# A nanobody against a Microvirga DUF6894 protein

The starting design was a nanobody with no well-defined position on its target, a DUF6894 domain-containing protein from Microvirga. All structures and outcomes here came from prediction, and none was measured in a laboratory.

Target sequence: MAHCYFDVLNGKQVMRDDEGSEFDSLDTAVQGVARSAAEIGTDRLAKSDTSHVVIVVRDEQDQRACTVTASMKIDWHDQSPQTYHLWSA

Starting nanobody: QVQLVESGGGLVQPGGSLRLSCAASGFIFALFSMNWYRQVPGQGLEWVTSISVKGDTTYADSVKGRFTVSRDNPKSTVSLQMNSLKPEDTGVYYCMASFVFDGSNEHWGQGTQVTVSS

Folding the sequences together gives this model.
Amino acid sequence: MAHCYFDVLNGKQVMRDDEGSEFDSLDTAVQGVARSAAEIGTDRLAKSDTSHVVIVVRDEQDQRACTVTASMKIDWHDQSPQTYHLWSA
Amino acid sequence: QVQLVESGGGLVQPGGSLRLSCAASGFIFALFSMNWYRQVPGQGLEWVTSISVKGDTTYADSVKGRFTVSRDNPKSTVSLQMNSLKPEDTGVYYCMASFVFDGSNEHWGQGTQVTVSS
Repeated sequence: MAHCYFDVLNGKQVMRDDEGSEFDSLDTAVQGVARSAAEIGTDRLAKSDTSHVVIVVRDEQDQRACTVTASMKIDWHDQSPQTYHLWSA
Repeated sequence: QVQLVESGGGLVQPGGSLRLSCAASGFIFALFSMNWYRQVPGQGLEWVTSISVKGDTTYADSVKGRFTVSRDNPKSTVSLQMNSLKPEDTGVYYCMASFVFDGSNEHWGQGTQVTVSS
């Protein structure tokens, strides 16, 4: 069993988790965080061209066990007629 | 598999009480503000109450003094104590979770029916 704390970094904003949650293991907690970060990132990308989600997992000794980062972006390309023939040359 | 499951609804007489519960799974509960909304027959969705990640509560004017929201982060639950119920409180009550910073990543429950009638 592991008691883990989750801090969220959002640019200059930080939300610190002071209560924590119980998990079967640290690995289980990290898997849950990775899922959450991906889902939050996907929702943000649907509303913007970029998404950046950073969640820090801390253990009971207040030590950082890992950091989960989900970064996604949409790069729009110039609609120049010459763009597509570059792959034919 | 994000899930929010509401329970505790039912039929109650005016002046009665109910306690609603919402059990959350599949996301990190501590990172989300929790909200209660209700769908009143013939009207749109109405915000009822919210509780922040730090436990700060806010209420719609129509329920202040009668309703109390609370959360239990270790158990991943939010509760709504409803006292002095009125017929106008009748509706389907939904639990909603939204991400702490910008309300992104909204998750909704399926709702629980509350009926206040003689």

Residues are numbered sequentially along each chain, not by an antibody scheme, and belong to the nanobody unless assigned to the target. Each mutant was made from, and compared with, the best design so far, called the reference.

## CDR3 and CDR1

The first mutant had asparagine in place of Asp102 in CDR3, and the calculation disfavored it. Neither version settled into a reliable pose, so contacts offered no explanation.

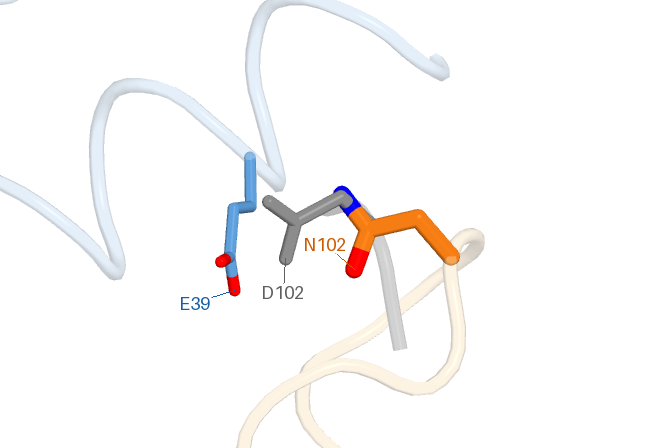
Asparagine in place of Asp102 near target Glu39, with the old side chain gray, the new one orange and the target blue. Dashes in these pictures mark polar contacts in a single prediction; the text follows the consensus of the predictions, so the two can differ.

Tyrosine in place of Phe32, valine in place of Phe99 and serine in place of Asp102 together strengthened predicted binding, and this mutant became the reference. A definite pose appeared along a target helix. Tyr32, in CDR1, hydrogen-bonded to the target's Ser36 and Glu39, which phenylalanine's side chain cannot do. Val99 packed against target Glu39 and Ile40, and Ser102 against target Asp43, where aspartate might have been repelled.

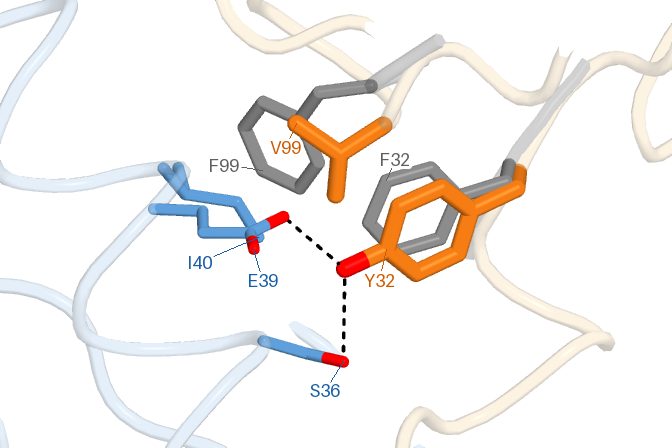
Valine in place of Phe99 and tyrosine in place of Phe32, with target Ser36, Glu39 and Ile40.

## Around the target helix

With aspartate in place of Gly26, glutamate in place of Ile28 and aspartate in place of Asn105, predicted binding was much weaker and the pose became uncertain. Ile28 had nestled among the target's Phe6, Phe23, Ala29, Gly32 and Val33, a nonpolar site poorly suited to a charge. Asn105 had hydrogen-bonded to the backbone of target Glu39, whose side chain could repel aspartate.

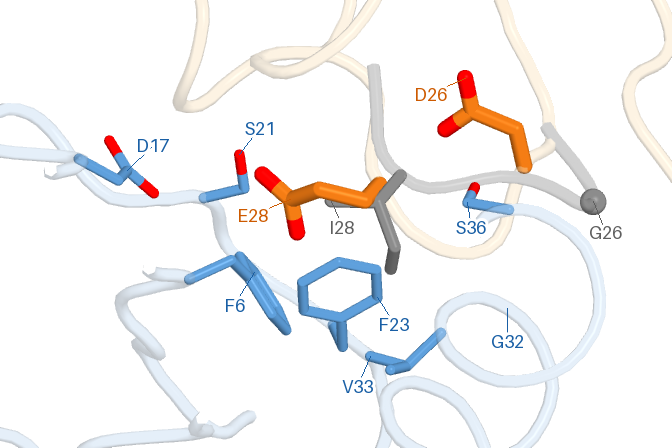
Glutamate in place of Ile28 and aspartate in place of Gly26, with target Phe6, Phe23, Gly32 and Val33.

The next mutant carried valine in place of Ile28, leucine in place of Ala30, phenylalanine in place of Tyr32 and leucine in place of Val53. It was strongly disfavored and had no dependable pose. Valine may have underfilled the nonpolar site, while position 32 lost its hydrogen-bonding hydroxyl.

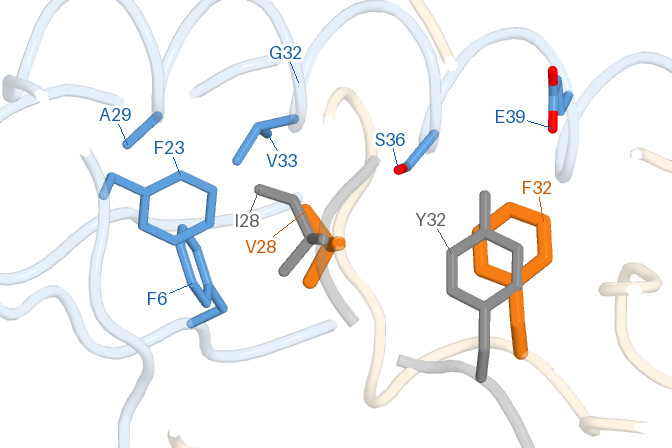
Valine in place of Ile28 and phenylalanine in place of Tyr32, with target Phe6, Phe23, Ser36 and Glu39.

Tyrosine in place of Phe27, histidine in place of Phe101, methionine in place of Ser102 and alanine in place of Ser104 were jointly expected to hurt. The pose was unresolved. Phe101 had lain across target Val8, Asn10, Gln13, Met15 and Ile40, perhaps a poorer setting for polar histidine, and alanine could not reproduce the hydrogen bond from Ser104 to target Asp43.

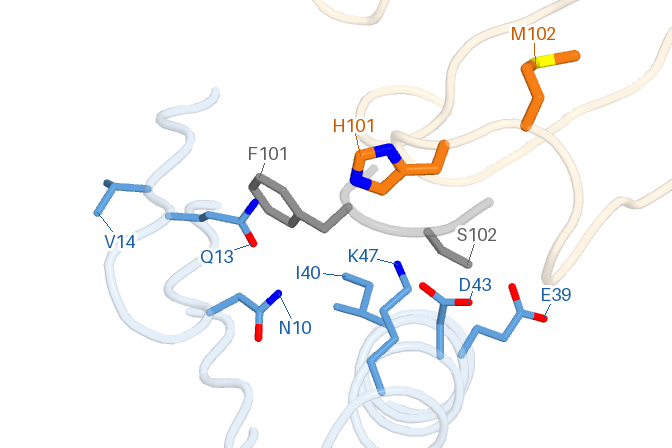
Histidine in place of Phe101 and methionine in place of Ser102, with target Asn10, Gln13, Ile40 and Asp43.

The calculation heavily disfavored asparagine in place of both Leu31 and Val53, combined with tyrosine in place of Ser102 and aspartate in place of His107. No clear pose remained. Leu31 and Val53 had made nonpolar contacts with target Val8 and Met15, respectively. His107 had hydrogen-bonded to target Glu39, so aspartate probably exchanged an attraction for a repulsion.

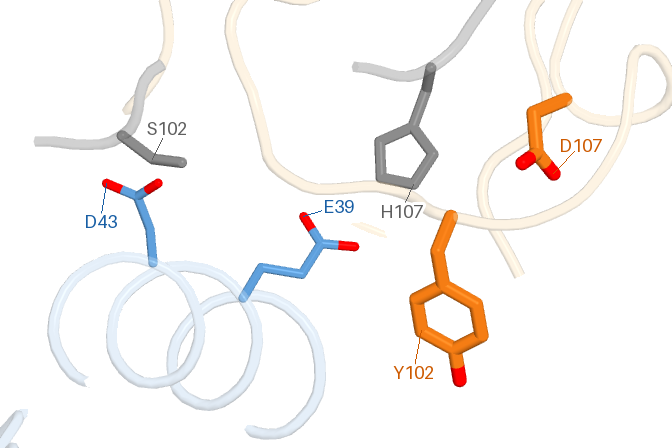
Tyrosine in place of Ser102 and aspartate in place of His107, with target Glu39 and Asp43.

Threonine in place of Ile28, arginine in place of Tyr32, leucine in place of Phe101 and aspartate in place of Asn105 gave far weaker predicted binding, without a settled pose. Arginine might have paired with target Glu39, but the mutant also brought an acid toward that residue and reduced two hydrophobic side chains.

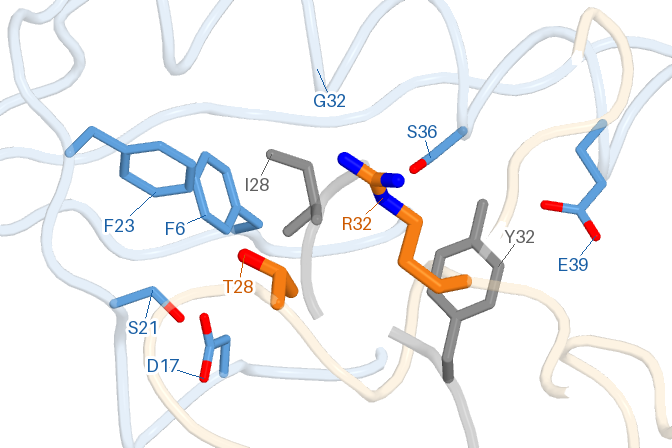
Threonine in place of Ile28 and arginine in place of Tyr32, with target Phe6, Phe23, Ser36 and Glu39.

## Between helix and strands

A mutant with aspartate in place of Gly26, arginine in place of Leu31, leucine in place of Val53 and glutamate in place of Asn105 was expected to hurt greatly. It could not be placed reliably. Arginine put a charge where leucine had met Val8 on a target strand, and glutamate probably faced repulsion from target Glu39.

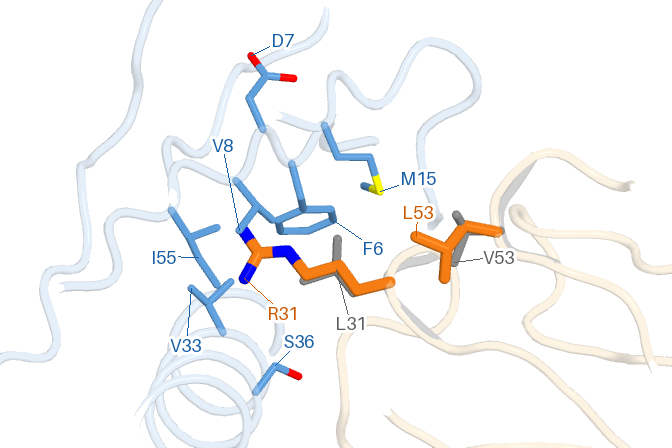
Arginine in place of Leu31 and leucine in place of Val53, with target Phe6, Val8, Met15 and Ile55.

Predicted binding weakened with isoleucine in place of Gly26, methionine in place of Val99, tryptophan in place of Phe101 and tyrosine in place of Asn105. Every substitution added bulk, so crowding may explain the loss of a defined pose. Gly26 had hydrogen-bonded through its backbone to target Arg35, possibly in a conformation awkward for other residues.

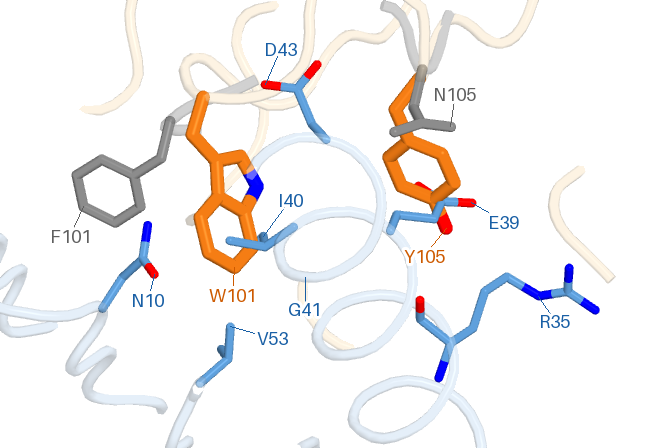
Tryptophan in place of Phe101 and tyrosine in place of Asn105, with target Asn10, Glu39, Ile40 and Asp43.

Phenylalanine in place of Tyr32, made alone, was disfavored by the calculation. The pose became uncertain although only a hydroxyl had been removed. This suggested that the hydrogen bonds to target Ser36 and Glu39 helped to position the nanobody.

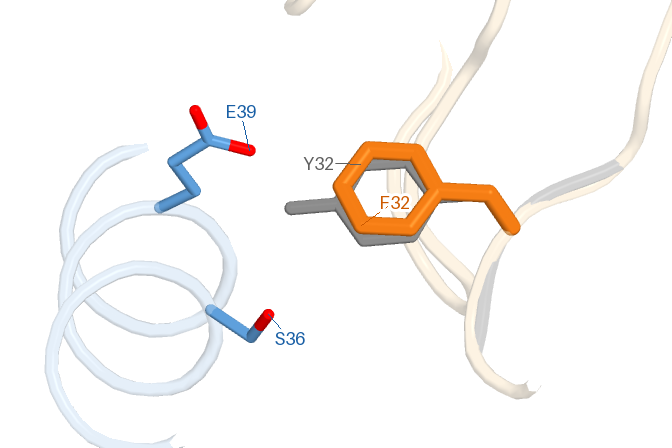
Phenylalanine in place of Tyr32, with target Ser36 and Glu39.

Glutamine in place of Gly26, glycine in place of Tyr32, threonine in place of Phe101 and alanine in place of Ser104 made predicted binding much weaker. No firm pose emerged, plausibly because two aromatic rings were gone, along with the side-chain hydrogen bonds to target Ser36, Glu39 and Asp43.

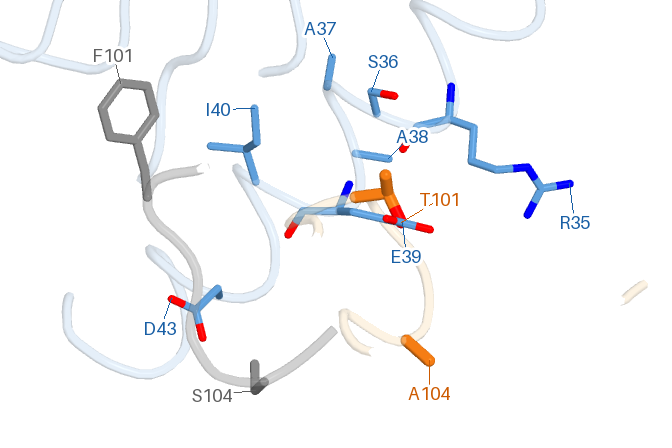
Threonine in place of Phe101 and alanine in place of Ser104, with target Ser36, Glu39, Ile40 and Asp43.

## The loops near the target's acidic residues

Serine in place of Gly103 was expected to help, and this single mutant became the reference. Glycine had only grazed target Asp43, whereas Ser103 made a backbone hydrogen bond to it, as did Ser104. Serine may have steadied the loop in a shape suited to that carboxylate. Meanwhile, Phe101 shifted its packing from target Ile40 to Val14, and Tyr32 from target Ser36 to Glu39.

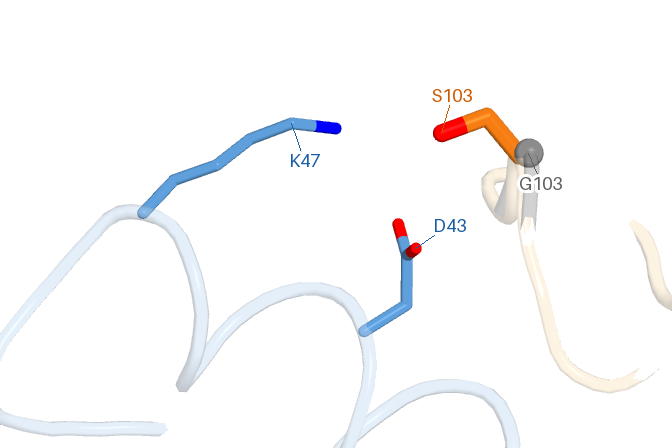
Serine in place of Gly103, with target Asp43 and Lys47.

Serine in place of both Ala30 and Val100, with phenylalanine in place of Tyr32 and threonine in place of Val53, was strongly disfavored. A pose persisted, but Phe32 packed against target Ser36 and Glu39 without hydrogen bonds. Thr53 made no lasting contact, and the new serines merely brushed the target. Ile28 and Leu31 gained contacts with the target helix, while Phe101 left target Val8 and Asn10, and Lys54 lost its hydrogen bond to the backbone of target Arg16.

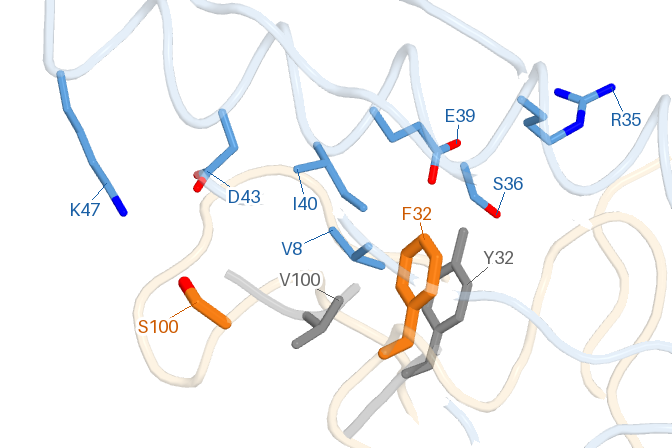
Phenylalanine in place of Tyr32 and serine in place of Val100, with target Ser36, Glu39, Asp43 and Lys47.

Predicted binding fell sharply with aspartate in place of Phe27, methionine in place of Ile28 and glutamate in place of Asn105. The pose was undefined. Methionine, though hydrophobic, may have fitted the nonpolar site less well than branched isoleucine, and position 105 again brought an acid near target Glu39.

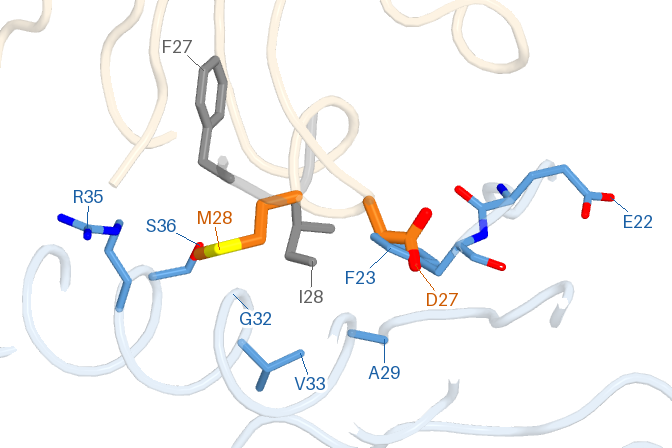
Methionine in place of Ile28 and aspartate in place of Phe27, with target Phe23, Gly32, Val33 and Arg35.

Lysine in place of Ala30, phenylalanine in place of Leu31, serine in place of Val100 and isoleucine in place of Asn105 gave much stronger predicted binding, and all were carried into a new reference. Lys30 formed a salt bridge with target Asp17, which alanine had scarcely reached. Phe31 kept leucine's contacts with target Phe6 and Val8 and extended to Ile40 and Ile55, apparently filling more of the space between helix and strands.

Ser100 hydrogen-bonded to target Asp43, while Ile105 gave up asparagine's hydrogen bond and packed against target Glu39 and Thr42. Ile28 added a backbone hydrogen bond to target Ser36, although Lys54 and Asn73 lost hydrogen bonds to target Arg16 and Glu19. No substitution could be credited alone, and Ser100 had also appeared in a disfavored mutant.

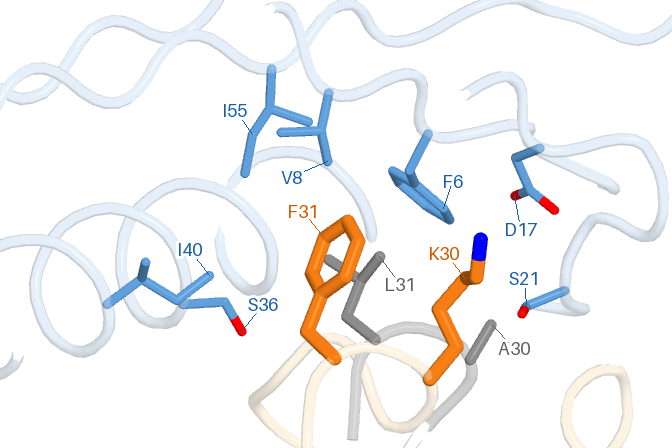
Phenylalanine in place of Leu31 and lysine in place of Ala30, with target Phe6, Val8, Asp17, Ile40 and Ile55.

## CDR1 and the helix face

Aspartate in place of Gly26, alanine in place of Phe27, methionine in place of Tyr32 and leucine in place of Ile105 were expected to hurt badly. The pose was no longer reliable. Gly26 and Phe27 had touched the target only lightly, so the loss of Tyr32's hydrogen bonds was the clearest suspect, though loop shape may also have changed.

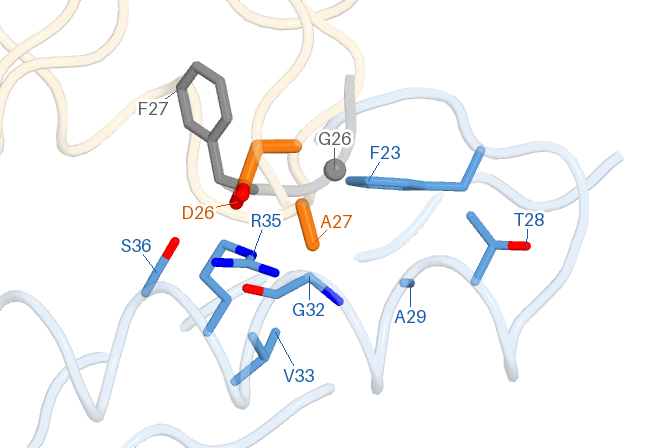
Alanine in place of Phe27 and aspartate in place of Gly26, with target Gly32, Arg35 and Ser36.

The calculation strongly disfavored valine in place of Gly26, glutamine in place of Phe27, methionine in place of Ile28 and lysine in place of Tyr32. It found no convincing pose, perhaps because both the packing of Ile28 and the hydrogen bonding of Tyr32 were disturbed.

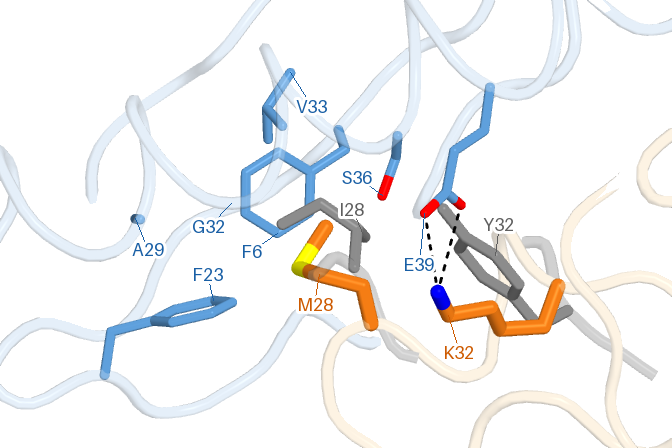
Methionine in place of Ile28 and lysine in place of Tyr32, with target Phe6, Phe23, Ser36 and Glu39.

With proline in place of Phe31, glycine in place of Ser100 and leucine in place of Ile105, predicted binding was far weaker. The nanobody stayed in place, but Pro31 met target Met15 and Ile40 and no longer reached Phe6, Val8 or Ile55. Gly100 lost the hydrogen bond to target Asp43, while Leu105 kept packing on the helix. New bonds from Lys30 and Asn73 to target Glu19 evidently did not compensate.

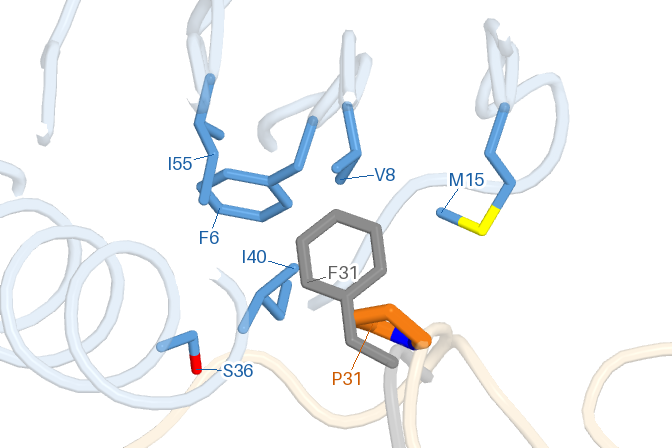
Proline in place of Phe31, with target Phe6, Val8, Met15, Ile40 and Ile55.

Leucine in place of Phe31 and phenylalanine in place of both Tyr32 and Val99 restored three starting residues and were heavily disfavored. The pose became indeterminate again. Less packing at position 31, the missing hydroxyl at 32 and extra bulk against the target helix at 99 could each have contributed.

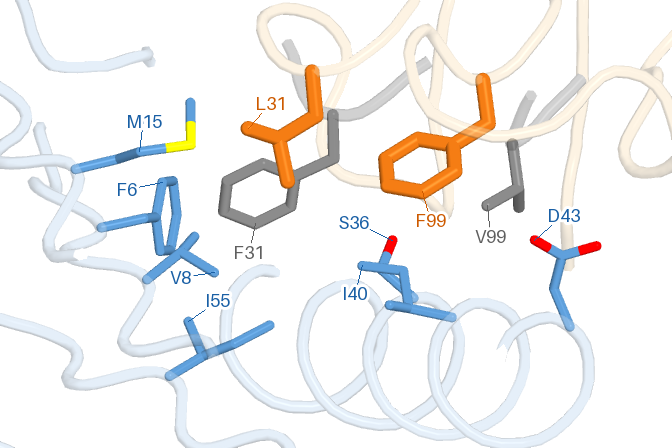
Leucine in place of Phe31 and phenylalanine in place of Val99, with target Phe6, Val8, Ile40, Asp43 and Ile55.

## The interface as a whole

The best design carried Lys30, Phe31, Tyr32, Val99, Ser100, Ser102, Ser103 and Ile105. It had a well-defined modelled interface and much stronger predicted binding than the starting nanobody.

Final nanobody: QVQLVESGGGLVQPGGSLRLSCAASGFIFKFYSMNWYRQVPGQGLEWVTSISVKGDTTYADSVKGRFTVSRDNPKSTVSLQMNSLKPEDTGVYYCMASVSFSSSIEHWGQGTQVTVSS

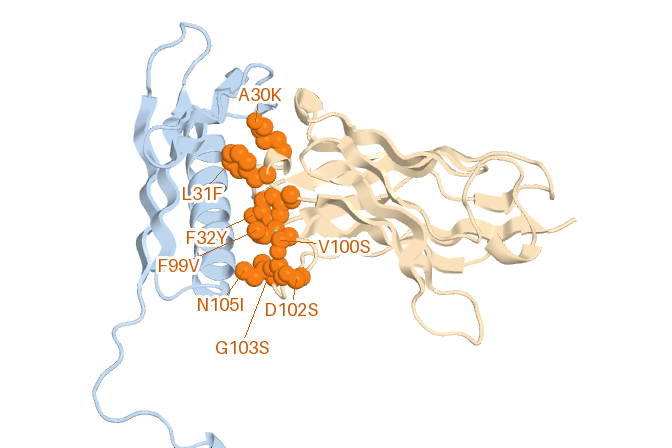
The final complex, with the target pale blue, the nanobody pale orange and side chains that differ from the start as orange spheres.

The predictions favored a binder that combined hydrophobic packing between the target's helix and strands with polar partners for its acidic residues. In CDR1, this meant isoleucine at 28 against target Phe6, Phe23 and Val33, and phenylalanine at 31 against target Phe6, Val8, Ile40 and Ile55. Lysine at 30 paired with target Asp17, and tyrosine at 32 hydrogen-bonded to target Ser36 and Glu39.

In CDR3, they favored valine at 99 and isoleucine at 105 along the helix, serines at 100 and 103 for target Asp43, and histidine at 107 for target Glu39. The framework added contacts from Val2 to target Arg35, Asn73 to target Ser21, and Pro74 to target Glu19 and Glu22.

The calculation disfavored mutants that placed acids near target Glu39, put smaller or polar residues at 28 or 31, or replaced Gly26, Phe27, Phe101 or Tyr32. Most of these preferences came from combined substitutions; only Tyr32 and Ser103 were supported by single substitutions.